The target is a PTS EIIB type-4 domain-containing protein from Erysipelotrichia.

Target sequence: MAVIQYRLDGRMLHGQVSNFARALNIEEFVVINEKTANDPTQVMLLELAALNAEVDAVSPQDAYELLTSDELEDYRVMVVFKEIFDAVELVKLGYSMKEIVISGMYAKDNENKVKAEACLFVDDKDKEAFRFLEDHGVLLTHQISPEYNKKMVHDLVKF

Starting minibinder sequence: SPAVDAAKARFKEGFGEVLQAALAGEPEAEVLRRFRSVVRGASPDTPHAFIVRIAEKAVAAFKEAGFDEEDLREALEFARSQ

Computed backbone of the complex, before any changes:
Amino acid sequence: MAVIQYRLDGRMLHGQVSNFARALNIEEFVVINEKTANDPTQVMLLELAALNAEVDAVSPQDAYELLTSDELEDYRVMVVFKEIFDAVELVKLGYSMKEIVISGMYAKDNENKVKAEACLFVDDKDKEAFRFLEDHGVLLTHQISPEYNKKMVHDLVKF
Amino acid sequence: SPAVDAAKARFKEGFGEVLQAALAGEPEAEVLRRFRSVVRGASPDTPHAFIVRIAEKAVAAFKEAGFDEEDLREALEFARSQ
């Protein structure tokens, strides 16, 4: 019963991901972002946000090893990327995914990103990442919360 | 099970308070006293592996915050020995 869903949320478990996880009876989160994985305070905050579920905060390389092992076989797992580039790195390592559901991609104060949709801010590097992922068979969809209709990212963003 | 799920959630709540005390700048001795109290007070429904997993993450956060490493090692050993 491995990975139930792959999501991207710039707020990781502090955003809308927890609503989806509750609906899907998720038992374990694999949060993929190297900077986060190396920040013990952030890891503890994620653990506290995950309610009953356990959290593995990992780099893309460690995620590849974990997700291709048998360690999570018996759990209902949600994979959560902080940034689209975390997903790109996992695919470059040889990991296959059918779909990534984007709940939120945001702009920081010093970034020039264009708002393509609510909770979907993108720049040219994000577009290159989208193209790479779709070229590797990864369908990109956007859904902020369970109540929203799921949309194709290529309908919202030209890339 | 519902009882185990509730015990896990309550245990995490206790460590949330310990982390908040550390972030608020409470003395390290007081933070570690709270840490041990939460571990010792865990209900029988709280799996031991879960206690250790949470304790390890909390200790890693305290090490980043500059807590004394020997005191942290002793606190973690306490959690593992329960």
């Amino acid at each position: 019963m491995a990975v139930i869903q792959y999501r991207l949320d710039g707020r990781m478990l502090h955003g809308q991901v927890s609503n989806f996880a509750r609906a899907l009876n998720i038992e374990e989160f694999v949060v993929i972002n190297e900077k986060t994985a190396n920040d013990p305070t952030q890891v503890m905050l994620l653990e506290l946000a995950a309610l009953n579920a356990e959290v593995d905060a990992v780099s893309p390389q460690d995620a590849y090893e974990l997700l291709t092992s048998d360690e999570l076989e018996d759990y209902r797992v949600m994979v959560v990327f902080k940034e689209i580039f975390d997903a790109v790195e996992l695919v470059k390592l040889g990991y296959s995914m059918k779909e990534i559901v984007i709940s939120g991609m945001y702009a920081k104060d010093n970034e020039n990103k264009v708002k393509a949709e609510a909770c979907l801010f993108v720049d040219d590097k994000d577009k290159e990442a989208f193209r790479f992922l779709e070229d590797h068979g990864v369908l990109l969809t956007h859904q902020i919360s369970p109540e929203y209709n799921k949309k194709m990212v290529h309908d919202l963003v030209k890339f | 099970s519902p009882a185990v799920d509730a015990a896990k959630a309550r245990f995490k709540e206790g460590f949330g308070e310990v982390l908040q005390a550390a972030l608020a700048g409470e003395p390290e001795a007081e933070v570690l006293r709270r840490f041990r109290s939460v571990v010792r007070g865990a209900s029988p429904d709280t799996p031991h592996a879960f206690i250790v997993r949470i304790a390890e993450k909390a200790v890693a956060a305290f090490k980043e915050a500059g807590f004394d490493e020997e005191d942290l090692r002793e606190a973690l050993e306490f959690a593992r020995s329960q």

All structures and binding changes here are computational predictions, not measurements.

## Candidate 1

Would A58V, in the binder's helix 3, change how well the starting design binds?

Prediction: Yes, it binds more weakly. A58 rests against target M44, and with valine the binder cannot be placed reliably. A branched side chain may be too bulky here. The starting design remains the current lead.

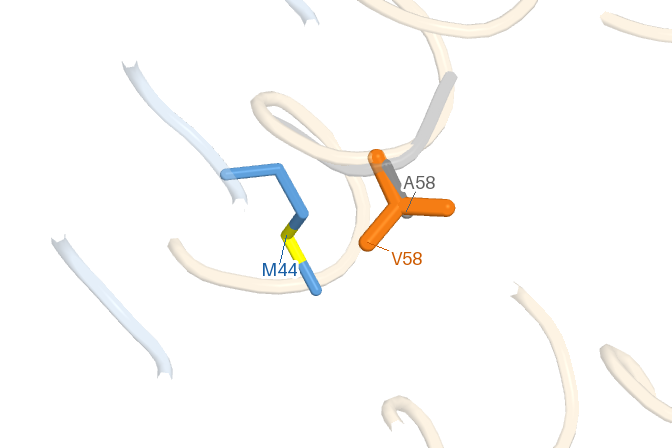
A58V beside target M44, overlaid on the earlier pose, with the old side chain gray, the new one orange and the target blue. In every panel, a dashed line is a polar contact in that particular model; some don't hold up in repeat predictions, and the text doesn't count them.

## Candidate 2

What consequence does E64Q, in the binder's helix 3, have for binding?

Prediction: Binding becomes stronger. Glutamate only leans on target P40, whereas glutamine hydrogen-bonds to target D39 and T41, including the T41 backbone. A neutral amide probably suits the acidic D39 better than another negative charge does. This becomes the current lead.

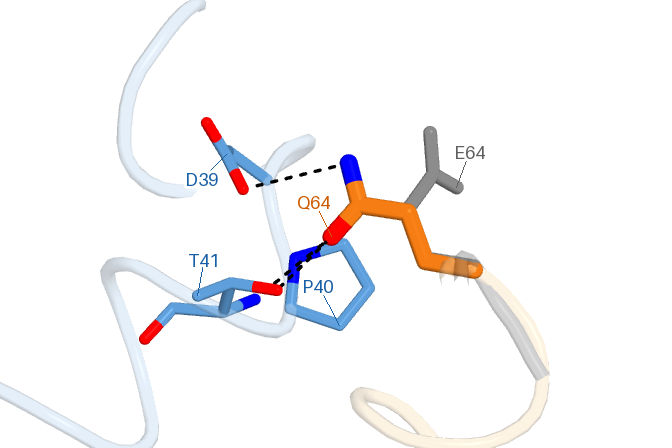
E64Q with target D39, P40 and T41.

## Candidate 3

Could K57M, in the binder's helix 3, boost affinity?

Prediction: No, it likely reduces binding sharply. Methionine keeps lysine's packing against target V43 and E47 but loses the salt bridge to E47 and the hydrogen bond to the target's V55 backbone. The charged tip appears to matter, and K57 stays.

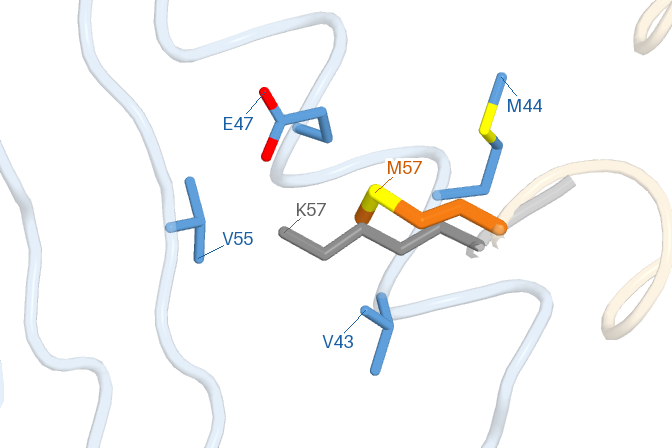
K57M with target V43, M44, E47 and V55.

## Candidate 4

With K12R in helix 1, does the binder retain less affinity than the current lead?

Prediction: Yes, much less. Arginine preserves the salt bridge to target E47 and the hydrogen bonds to the target backbone at E47, L51 and A53, while its packing moves from E47 to L48 and A50. Binder R53 gains a bridge to E47 but lets go of target V55 and D56. The larger charged group may disturb this shared network. K12 stays.

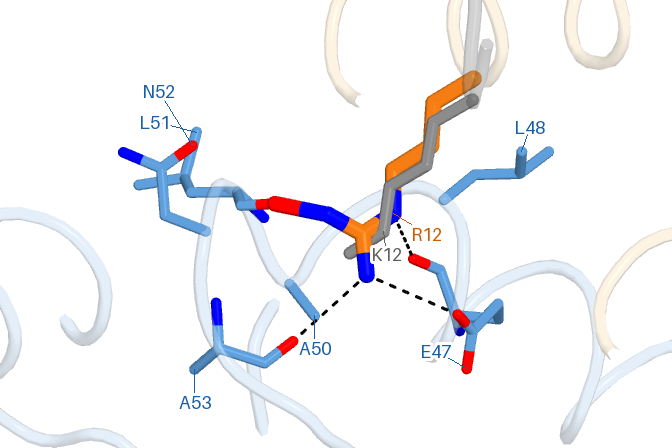
K12R with target E47, L48, A50, L51 and A53.

## Candidate 5

Would D5T, in helix 1, leave the binder binding any differently from the current lead?

Prediction: Yes, more strongly. Aspartate lies against target N52, which threonine only grazes, so that contact does not explain the gain. Elsewhere, binder A9 now meets target L51, binder K12 moves a backbone hydrogen bond from target L51 to A50, and binder R53 loses its bridge to target D56. D5T joins E64Q in the current lead.

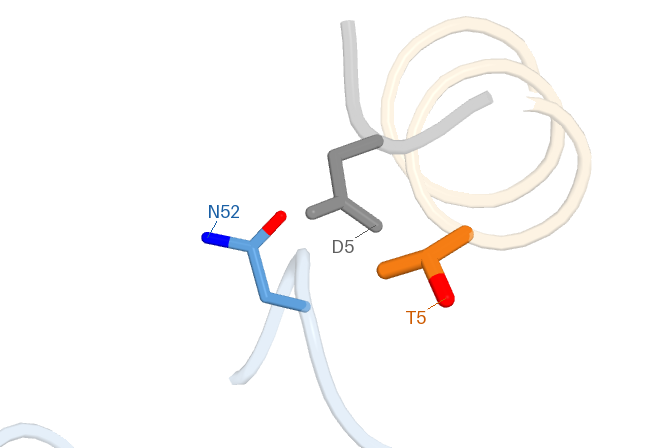
D5T beside target N52.

## Candidate 6

What does K12H, in the binder's helix 1, do to binding?

Prediction: Binding becomes far weaker. Lysine pairs with target E47 and reaches the target backbone at E47, A50 and A53. Histidine yields no dependable bound structure. Shorter and mostly uncharged, it probably cannot supply those bonds, and it is dropped.

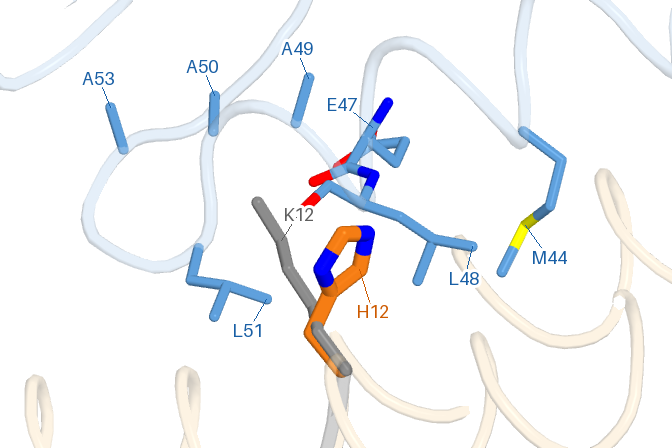
K12H overlaid on the earlier pose, near target E47, A50, L51 and A53.

## Candidate 7

Could K57Y, in helix 3, tighten the binder's hold?

Prediction: No, it likely loosens it greatly. The variant's placement is uncertain, so its contacts are unknown. Tyrosine cannot reproduce lysine's salt bridge to target E47, and its ring may fit poorly beside target V43. K57 stays.

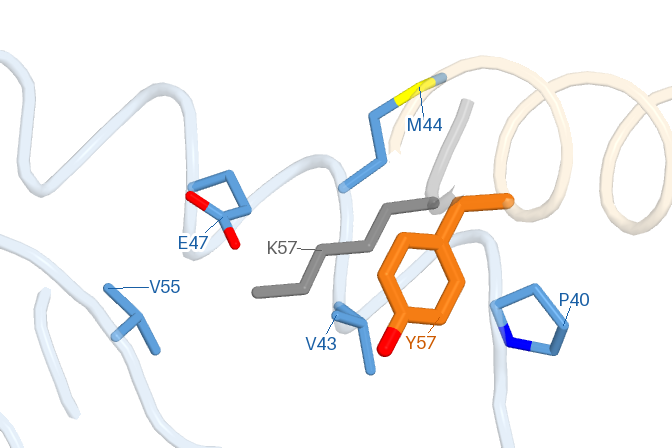
K57Y with target P40, V43, M44, E47 and V55.

## Candidate 8

Does a binder with A58T in helix 3 keep less affinity than the current lead?

Prediction: Yes, it keeps less. Although larger than alanine, threonine makes only faint contact with target M44. Like valine, it branches close to the backbone, which may prevent a snug fit. A58 stays.

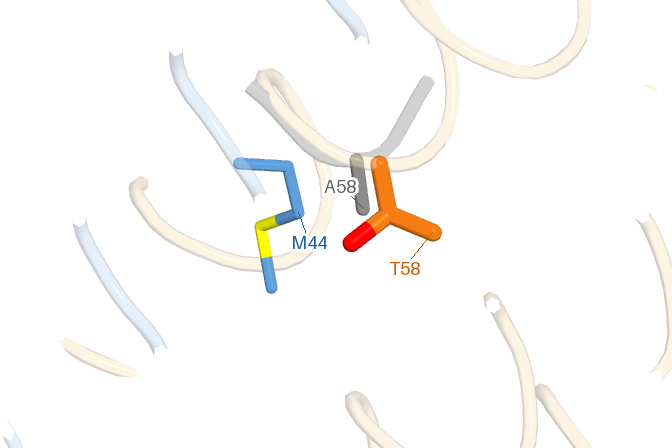
A58T beside target M44.

## Candidate 9

Would T5S in the binder's helix 1, together with Q64Y in helix 3, alter binding?

Prediction: Yes, it is much weaker. Serine skims target N52 as threonine does. Tyrosine rests on target P40 without glutamine's hydrogen bonds to D39 and T41, and binder A9 parts from target L51. The lost bonds are a plausible cause, but neither replacement is tested alone. Both are dropped.

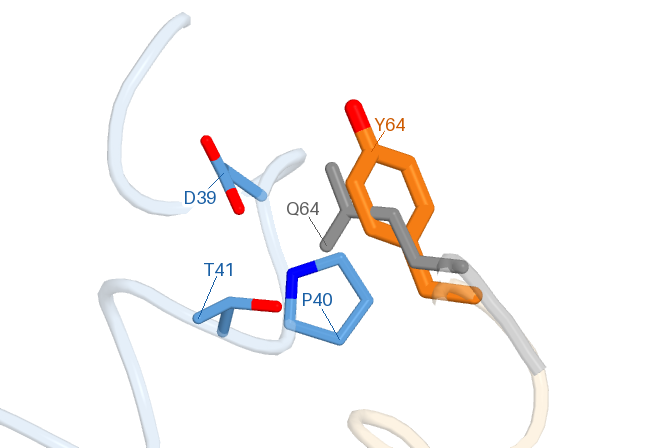
Q64Y with target D39, P40 and T41.

## Candidate 10

How does A60T, in the binder's helix 3, affect binding?

Prediction: Binding weakens greatly. Alanine sits against target P40, while the threonine variant has no trustworthy docked arrangement. There may be too little room beside the rigid proline ring for a larger, polar group. A60 stays.

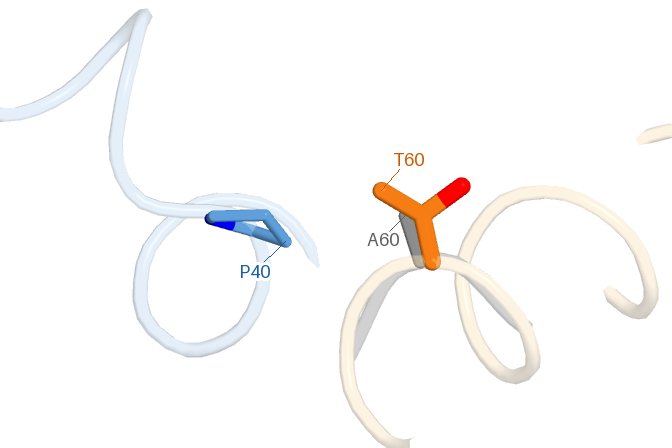
A60T beside target P40.

## Candidate 11

Could F15W and L19Y, both in the binder's helix 1, raise affinity?

Prediction: No, together they likely lower it steeply. F15 and L19 both touch target M44, and L19 also reaches L45. Tryptophan finds no lasting contact, while tyrosine meets target M44, E47 and L48. The binder shifts and makes new contacts, but its K12 loses the hydrogen bond to the E47 backbone. Added bulk may force the move, though neither replacement can be singled out. Neither is kept.

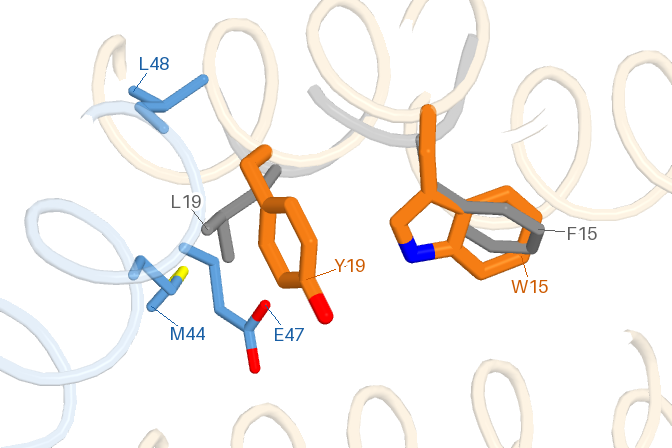
F15W and L19Y with target M44, E47 and L48, the old binder overlaid on the new pose.

## Candidate 12

With A9I in helix 1 and A65L in helix 3, does the binder retain less affinity than the current lead?

Prediction: No, it holds more. A9 touches only target L51, whereas isoleucine spans L51 and N52. Leucine brushes target T41, where A65 has no consistent contact. Binder K8 also settles against N52, giving up its salt bridge to target E54. Fuller nonpolar packing may help, but the credit belongs to the pair, and both enter the current lead.

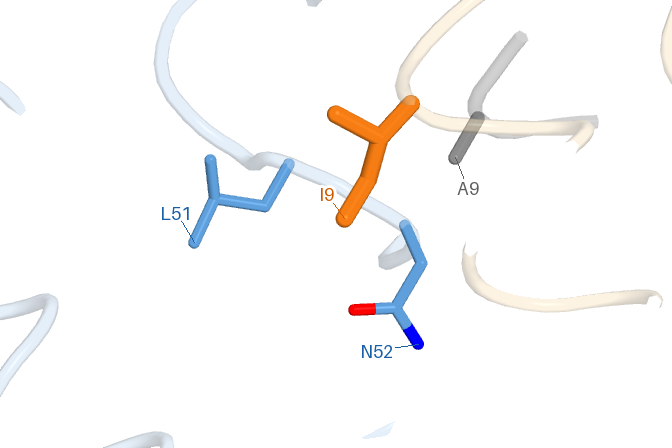
A9I with target L51 and N52.

## Candidate 13

Would K57D, in the binder's helix 3, make any difference to binding?

Prediction: Yes, it weakens it severely. No convincing complex emerges. Aspartate puts a short, negative side chain where lysine pairs with target E47, probably turning attraction into repulsion. K57 stays.

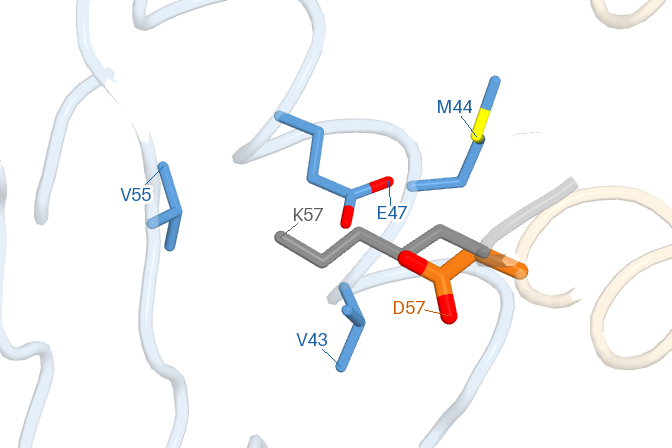
K57D with target V43, M44, E47 and V55.

## Candidate 14

What follows for binding from I9Q, in the binder's helix 1?

Prediction: Binding becomes much weaker. Isoleucine's contacts with target L51 and N52 disappear, and glutamine forms no stable substitute. This suggests that the surface at L51 prefers a nonpolar partner. I9 stays.

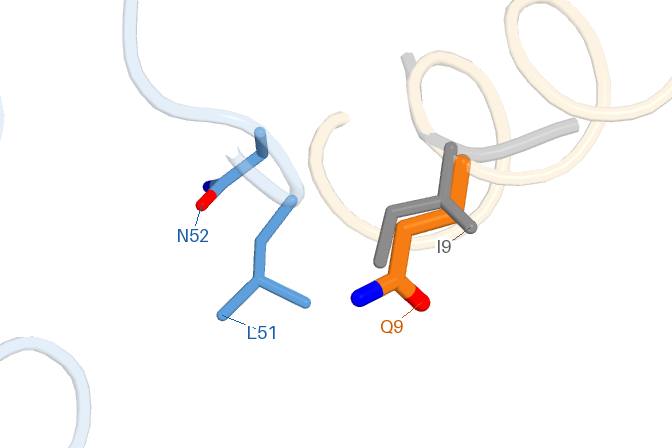
I9Q with target L51 and N52.

## Candidate 15

Could K12E, in the binder's helix 1, strengthen binding?

Prediction: No, it likely cuts binding drastically. The variant cannot be positioned with confidence. Glutamate would presumably repel target E47, and it cannot donate lysine's hydrogen bonds to the target backbone. K12 stays.

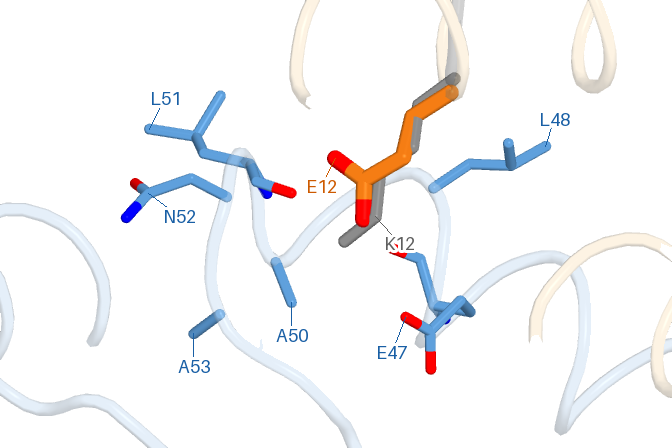
K12E overlaid on the earlier pose, near target E47, L48, L51 and A53.

## Candidate 16

Does K12N, in helix 1, leave the binder with less affinity than the current lead?

Prediction: Yes, far less. The bound geometry is again unresolved. Asparagine can donate hydrogen bonds, but it has no charge to pair with target E47 and is probably too short to reach lysine's backbone partners. K12 stays.

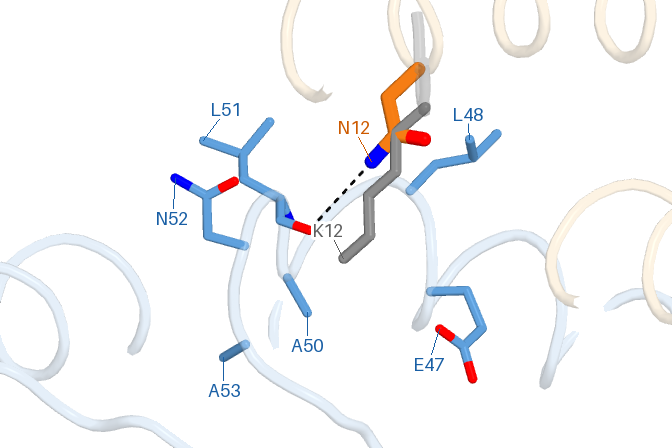
K12N with target E47, L48, L51 and A53.

## What the predictions favor

The best design is candidate 12, which carries D5T, A9I, E64Q and A65L and is predicted to bind far better than the start.

Final sequence: SPAVTAAKIRFKEGFGEVLQAALAGEPEAEVLRRFRSVVRGASPDTPHAFIVRIAEKAVAAFKQLGFDEEDLREALEFARSQ

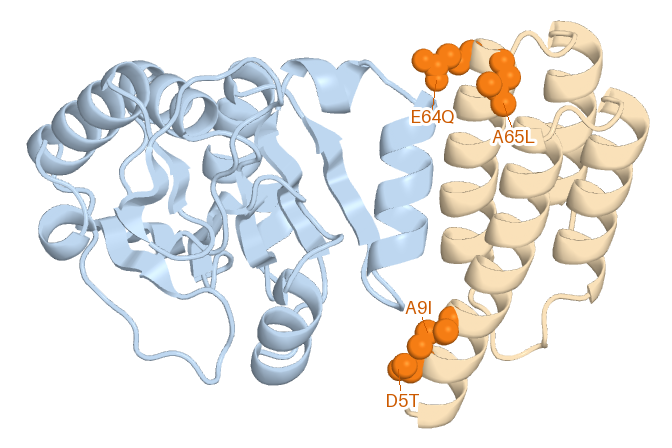
The final complex, with the target pale blue, the binder pale orange and side chains that differ from the start as orange spheres.

The predictions favor a binder whose helices 1 and 3 each bring a lysine, K12 and K57, to pair with target E47 and hydrogen-bond to the nearby target backbone. Every replacement tried at either position, even K12R, greatly lowers predicted binding. Binder R53 adds modelled salt bridges to target E28, E54 and D56, though it is never varied.

Around these charges, the favored binder has nonpolar side chains: I9 against target L51, F15 and L19 against target M44, and small alanines at 58 and 60 facing target M44 and P40. At the edges, it has glutamine at 64, hydrogen-bonding to target D39 and T41, and threonine rather than aspartate at 5. The separate value of binder L65 is unknown.

The predictions argue against giving up either lysine, putting branched side chains at binder positions 58 or 60, making position 9 polar, or enlarging 15 and 19 together.